Designing a minibinder against UPF0235 protein A3F66_03150

The site on UPF0235 protein A3F66_03150, from a candidate division TM6 bacterium, poses a problem of mixed chemistry. Across a helix, strands and loops, hydrophobic side chains lie among amides, basic residues and exposed backbone. A binder has to cover the nonpolar parts while compensating the polar groups it takes away from water.

Target sequence: MPIILDIKVFPNSGKQEFKIDNDQLKCYLKSSPEKGKANQELIKMLSKQLNLGQFNFSILSGMTTRLKKVRVNTDLSLDEVLKRLNGAL

Starting 88-residue binder: QGLSPRELRILRRFLRALLRRPFTNFSEFFQFFIRENGLGERFSPRQLESMRDFLEQQARLARDFYQEYRGGGSEEDFIEKYLREFFF

Structure prediction before any mutation:
């Protein structure tokens, strides 16, 4: 079953990292927020960390904001996904 | 990197179709694309739904990128530049 991730994105951060603080999934990425680059970098980072092809990800809301909802086409549970992301270094 | 060889082939065909065929309704365009490329029997309905959503976002991004594109004008030059910008 697809899951939905609520992610707060921090563009222009000089790093690529996922963290969970206060039950909020955060993504620090290098790209500027302009012209969809941050959105594409987010999908690329998720794809790499979860070992899922990029076609399995779509941004449902927050295309122009830092708080985003991302649908993930996976059979993993939300808890399993968050565990993989939080330990990604 | 980030796209499988299969995903890359599908995306290239999609971008080519996007450049060649104006549309006003993405769902209709996507169904045309799926039919023309024989993808309806290769993917589950859930996979097709996910692919549709992903490709719709790529269509928006590609159209914005095209408005600023100053390359040599061929479809393949644009597609390669788009892929380099956003996937490499």
């Amino acid at each position: 079953m697809p899951i939905i991730l609520d992610i707060k994105v921090f563009p222009n951060s000089g790093k690529q990292e996922f963290k969970i603080d206060n039950d909020q999934l955060k993504c620090y990425l290098k790209s500027s927020p302009e012209k969809g680059k941050a959105n594409q970098e987010l999908i690329k980072m998720l794809s790499k960390q979860l070992n899922l092809g990029q076609f399995n990800f779509s941004i449902l809301s927050g295309m122009t904001t830092r708080l985003k909802k991302v649908r993930v086409n996976t059979d993993l549970s939300l808890d399993e996904v968050l565990k993989r992301l939080n330990g990604a270094l | 990197q980030g796209l499988s060889p299969r995903e890359l082939r599908i995306l290239r065909r999609f971008l080519r179709a996007l450049l060649r065929r104006p549309f006003t309704n993405f769902s209709e365009f996507f169904q045309f694309f799926i039919r023309e490329n024989g993808l309806g029997e290769r993917f589950s309905p859930r996979q097709l739904e996910s692919m549709r959503d992903f490709l719709e976002q790529q269509a928006r991004l590609a159209r914005d990128f095209y408005q600023e594109y100053r390359g040599g004008g061929s479809e393949e030059d644009f597609i390669e530049k788009y892929l380099r910008e956003f996937f490499f």

All structures and binding outcomes here are in silico predictions, not measurements. Each round mutated the best binder so far, called the parent, and was compared with it. At the start, binder helix 1 lay against the target loop at Gly53–Phe55, helix 3 ran across that loop and the strands, and helix 4 met the target helix at Lys37 and Gln40.

Round 1. Phe54→Ile/Phe86→Thr was predicted to be strongly deleterious. The binder's Phe54, in helix 3, had packed against target Gln54 and Phe55, and its Phe86, in helix 4, against target Gln40. The variant had no reliable pose. Trading two rings for smaller, β-branched side chains probably sacrificed packing, although their shares could not be separated.

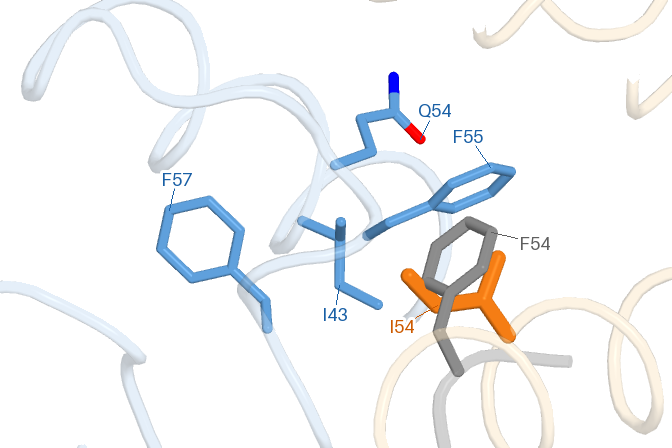
Phe54→Ile near target Ile43, Gln54, Phe55 and Phe57, with the old side chain gray, the new one orange and target residues blue. Throughout, dashed lines are the polar contacts of just the one model drawn; the description keeps to bonds found in a majority of the models.

Round 2. Gln1→Ser/Glu7→Val was also predicted to be highly deleterious, and the complex could not be modelled with confidence. The binder's N-terminal Gln1 had only grazed target Lys44. Its Glu7, in helix 1, had packed against target Gly53 and Phe55 and hydrogen-bonded to the backbone of Gln54 and Phe55. Valine cannot make those side-chain bonds, which made it the likelier cause.

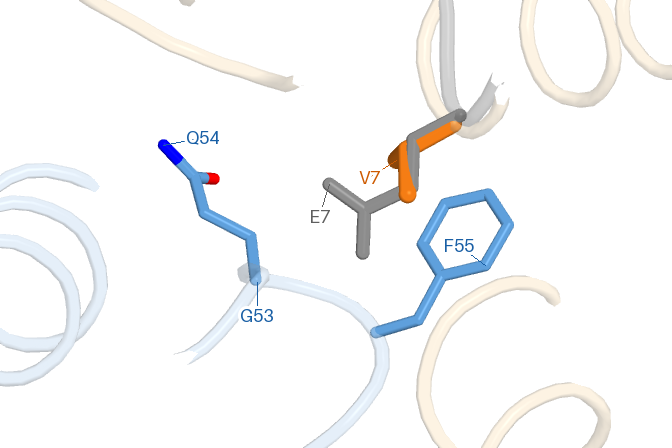
Glu7→Val laid onto the parent's pose, beside target Gly53, Gln54 and Phe55.

Round 3. For Glu7→Leu/Phe87→Tyr, the prediction was severely deleterious, again without a dependable pose. Leucine is close to glutamate in size but offers the target backbone no polar partner. Binder Phe87, in helix 4, had only brushed target Gln40 and Gln54, and the effect of its added hydroxyl remained unknown.

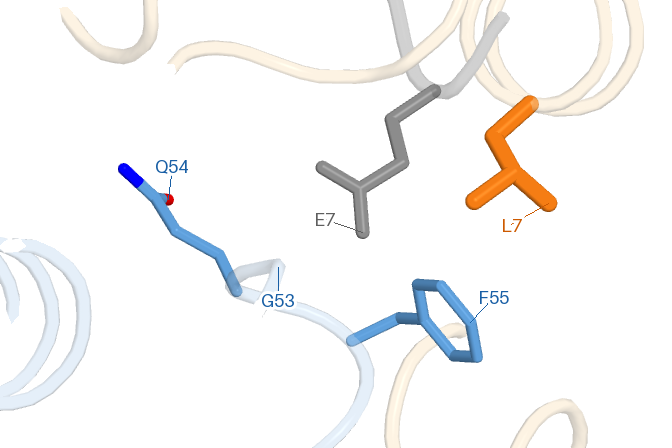
Glu7→Leu beside target Gly53, Gln54 and Phe55.

Round 4. Ser50→Glu/Glu85→Asp was predicted to be deleterious and left the binding mode uncertain. Binder Ser50, in helix 3, had hydrogen-bonded to the backbone of target Phe55 and packed against Asn73, while binder Glu85, in helix 4, had formed a salt bridge with target Lys37. Burying a charge at the first position or shortening the reach of the second could each have been costly.

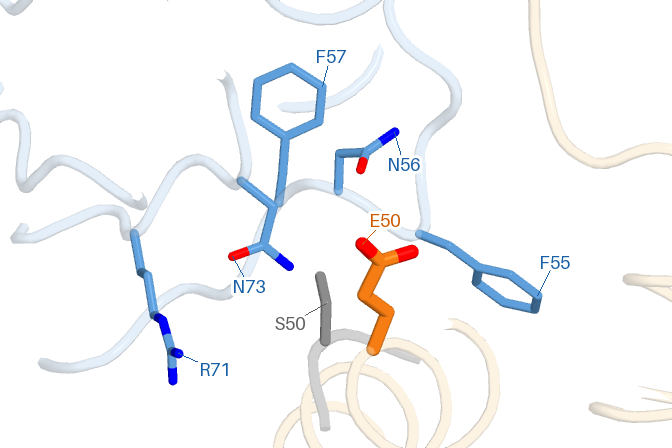
Ser50→Glu among target Phe55, Asn56, Phe57, Arg71 and Asn73.

Round 5. Glu7→Lys, made alone, was predicted to be strongly deleterious. No credible pose emerged, so this one change was enough to unsettle the modelled interface. A carboxylate can accept hydrogen bonds from backbone NH groups such as those of target Gln54 and Phe55, whereas lysine's ammonium can only donate. The loop appeared to need an acceptor.

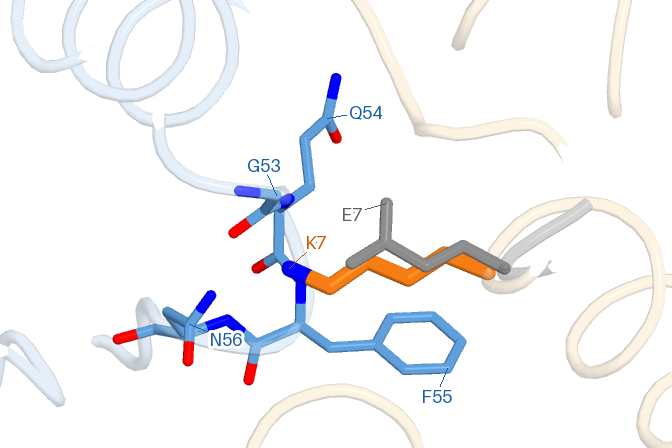
Glu7→Lys laid onto the parent's pose, with target Gly53, Gln54, Phe55 and Asn56.

Round 6. Ser50→Phe/Glu68→Lys was predicted to be strongly beneficial and became the parent. Binder position 50 gave up its hydrogen bond, but the new ring packed against target Pro2, Asn56, Phe57, Ser58, Arg71, Val72 and Asn73, apparently filling space that serine had left open. Lys68, further along binder helix 3, lost the salt bridge to target Lys35 and found no steady partner.

Nearby, binder Glu49 took over the salt bridge to target Arg71 from binder Asp53, which now hydrogen-bonded to target Ser58. Binder Gln57 lost its bond to the backbone of target Ile59. The contacts pointed to the phenylalanine, though this pair alone could not prove it.

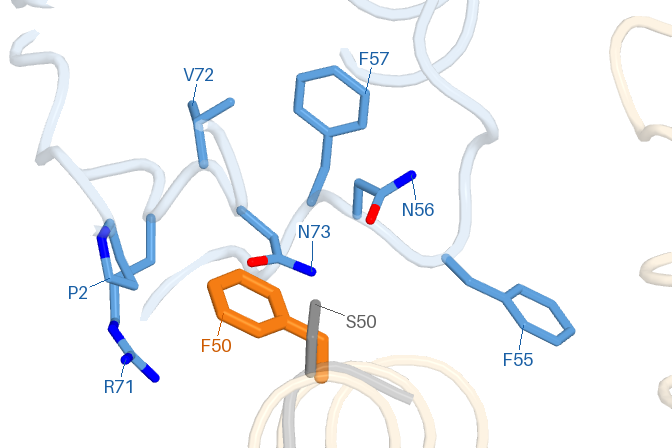
Ser50→Phe among target Pro2, Phe55, Asn56, Phe57, Arg71, Val72 and Asn73.

Round 7. Glu7→Leu/Phe87→Met was computed to be heavily deleterious, with no trustworthy pose. In this parent, binder Phe87 packed against target Gln40 and Gln54, so removing its ring may have added to the loss of Glu7's hydrogen bonds. The improved parent could not absorb the two changes together.

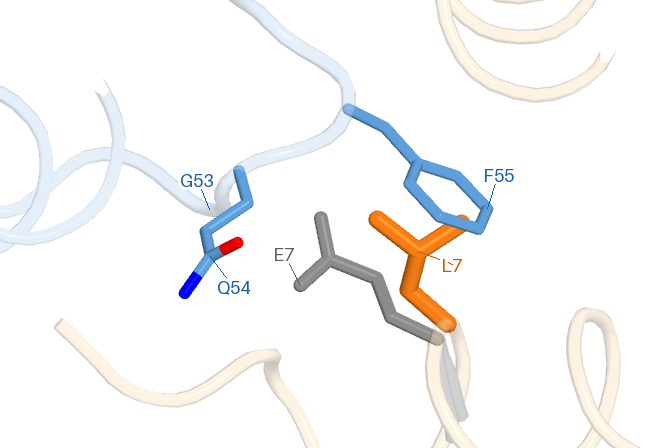
Glu7→Leu laid onto the parent's pose, next to target Gly53, Gln54 and Phe55.

Round 8. Gln1→Ser/Gln57→Met was predicted to be beneficial, and both mutations were carried forward. Binder residue 1 bonded to target Gln54 through its backbone before and after. In binder helix 3, Gln57 had only skimmed target Asn39, Gln40 and Ile43, whereas Met57 packed against Gln40 and Ile43. Binder Phe54 also gained contact with target Ile43, while binder Glu85 lost its packing on target Lys37. Better nonpolar cover for the isoleucine was a plausible explanation, but neither mutation was tested alone.

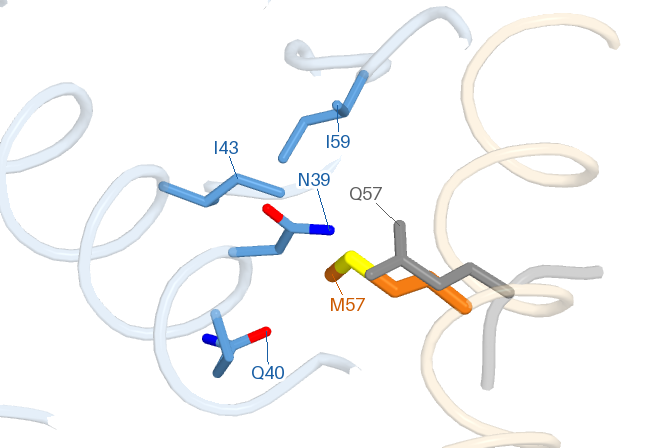
Gln57→Met with target Asn39, Gln40, Ile43 and Ile59.

Round 9. A large deleterious effect was predicted for Glu7→Met/Phe86→Met. Binder Met7 still packed against target Phe55 but lost the backbone hydrogen bond and the contact with Gly53. Binder Met86 made only glancing contacts where the ring had rested on target Lys37 and Gln40. The loosening spread: binder Leu3, Ile10 and Phe54 lost their packing on target Gln54, Phe55 and Ile43, respectively.

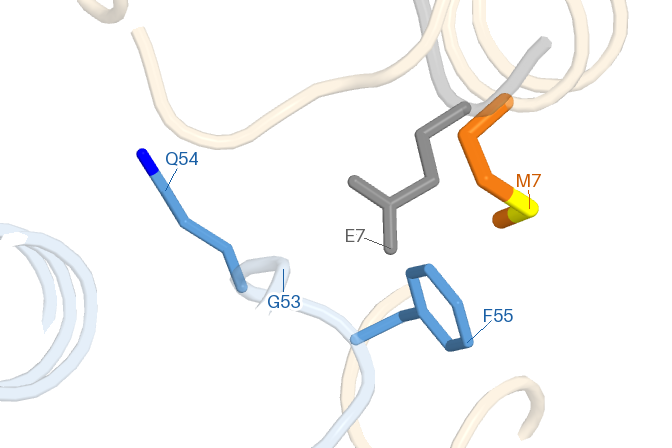
Glu7→Met beside target Gly53, Gln54 and Phe55.

Round 10. On its own, Phe86→Gln was predicted to be deleterious. The glutamine only grazed target Gln40 and Lys44, and both the binder's Glu85 salt bridge to target Lys37 and its Phe54 contact with target Ile43 disappeared. Lysine and glutamine have aliphatic stems, and a flat ring probably covered those of target Lys37 and Gln40 better than a flexible side chain could.

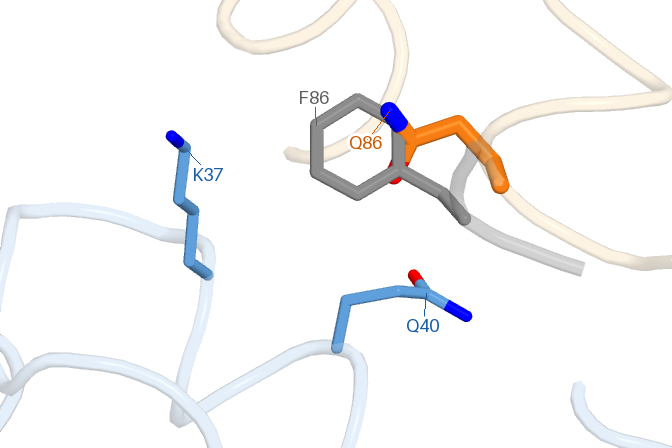
Phe86→Gln near target Lys37 and Gln40.

Round 11. Glu7→Val/Glu49→Asp came out as deleterious in the prediction. Asp49, in binder helix 3, preserved the salt bridge to target Arg71. Binder Val7 kept contact with target Phe55 but lost Gly53 and the backbone hydrogen bond, and binder Ser1 no longer bonded to target Gln54. The visible losses thus clustered at the target loop.

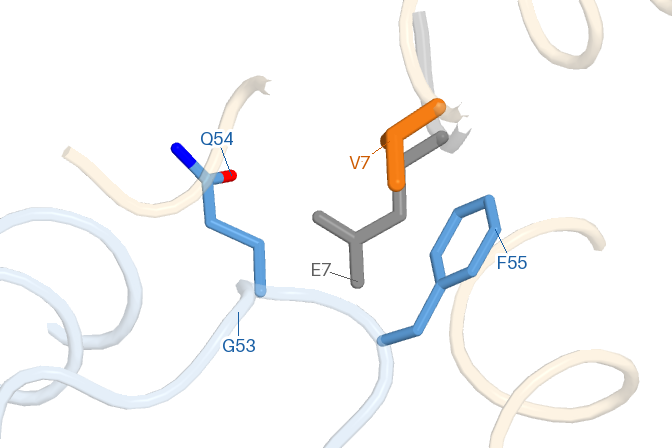
Glu7→Val with target Gly53, Gln54 and Phe55.

Round 12. Gly2→Gln/Glu7→Met was predicted to be deleterious. Residue 2, in the binder's N-terminal loop, traded a backbone hydrogen bond to target Ser47 for one to the Gln54 backbone, and binder Met7 again packed only against target Phe55. Binder Leu3 and Leu61 gained packing on target Phe55 and Lys37, respectively. That apparently did not offset losing the hydrogen bonds of binder Glu7 and Ser1 and the salt bridge of binder Glu85.

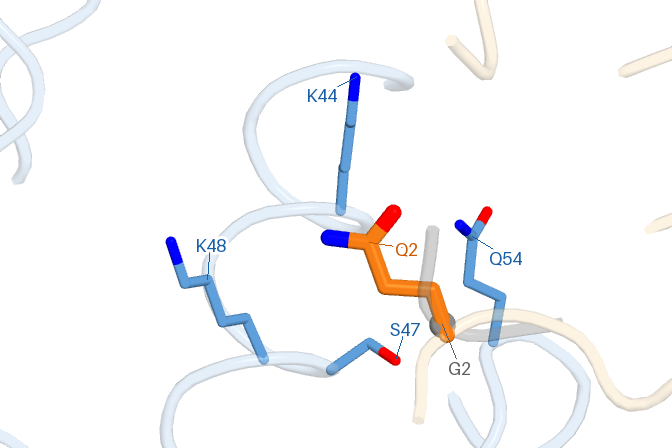
Gly2→Gln near target Lys44, Ser47, Lys48 and Gln54.

Round 13. The reversion Lys68→Glu was predicted to be neutral, and the parent stayed. Binder Lys68 had by now formed a salt bridge with target Glu34, while glutamate made no lasting contact. This indifference supported Phe50 as the source of the gain in round 6. Binder Leu3 gained contact with target Phe55, but binder Glu7 lost its hydrogen bond, and binder Glu85 and Phe86 lost contacts with target Lys37, a warning against leaning too hard on any single modelled contact.

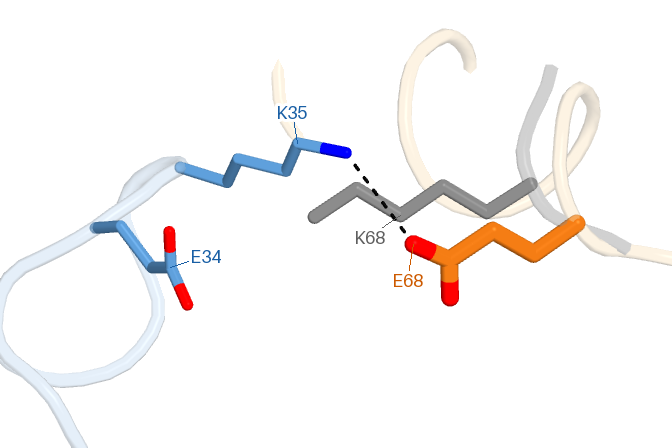
Lys68→Glu near target Glu34 and Lys35.

Round 14. Leu61→Asn was predicted to be beneficial and gave the next parent. In binder helix 3, leucine had packed against target Gly36 and Gln40, whereas asparagine touched only Gly36. Binder Glu85 and Phe86 gained packing on target Lys37 and Gly36, respectively, and binder Phe87 lost contact with target Gln54. A smaller, polar residue may have let helix 4 settle closer, but the contacts did not clearly explain the gain.

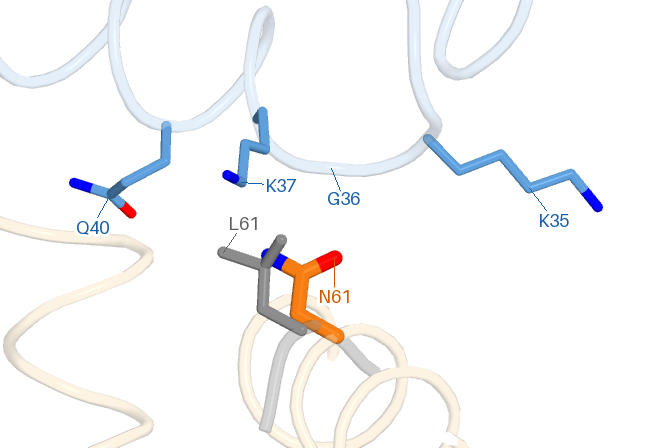
Leu61→Asn among target Lys35, Gly36, Lys37 and Gln40.

Round 15. With Asp64→Asn the predicted effect was neutral, and the mutation was not kept. Asp64, in binder helix 3, had only fleetingly met target Lys35, and asparagine had no steady partner, so the charge seemed dispensable. Binder Asn61 lost its contact with target Gly36 at no evident cost.

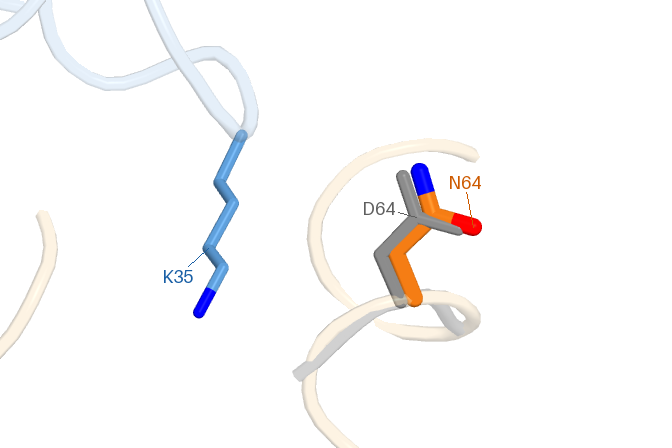
Asp64→Asn near target Lys35.

Round 16. Arg46→Leu/Glu49→Asp made no appreciable predicted difference, leaving the parent in place. In binder helix 3, Leu46 packed against target Pro2 and Asn73 as arginine had, and Asp49 kept the salt bridge to target Arg71. Each replacement seemed to preserve its predecessor's role, although binder Asn61 again slipped off target Gly36.

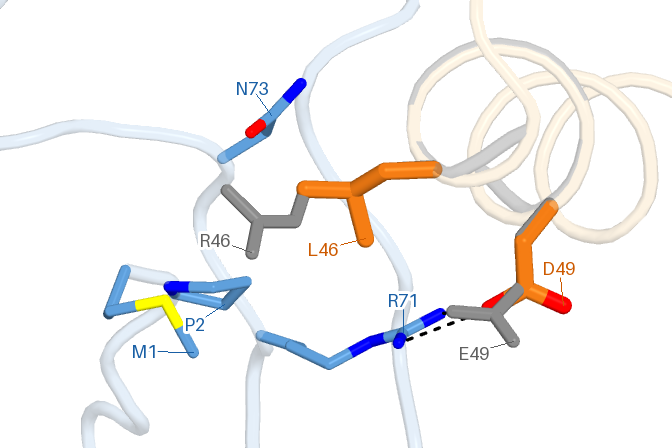
Arg46→Leu/Glu49→Asp with target Met1, Pro2, Arg71 and Asn73.

The best design overall came from round 14 and carried Gln1→Ser/Ser50→Phe/Gln57→Met/Leu61→Asn/Glu68→Lys. Its interface was modelled with confidence, and it was predicted to bind far better than the starting design.

Final binder: SGLSPRELRILRRFLRALLRRPFTNFSEFFQFFIRENGLGERFSPRQLEFMRDFLEMQARNARDFYQKYRGGGSEEDFIEKYLREFFF

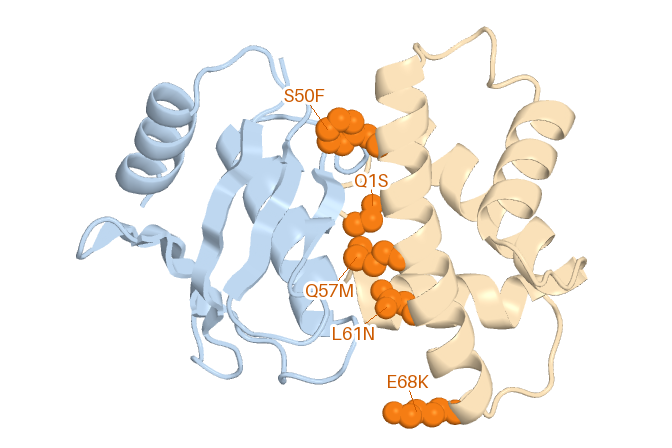
The whole final complex, with the target pale blue, the binder pale orange and side chains that differ from the start as orange spheres.

For this target, the predictions favored glutamate at binder position 7, accepting hydrogen bonds from the target's Gln54–Phe55 backbone, and phenylalanine at binder position 50, filling the space by target Pro2, Phe57, Arg71 and Val72. They also favored phenylalanine at binder position 86, over target Lys37 and Gln40, and asparagine rather than leucine at binder position 61. Methionine at binder position 57 and phenylalanine at 54 covered target Ile43, though neither was tested in isolation. Either acid at binder position 49 reached target Arg71, and binder positions 46, 64 and 68 tolerated the changes tried. The predictions argued against hydrophobic or basic replacements for binder Glu7, against flexible side chains in place of Phe86 and, less conclusively, against a charge at position 50.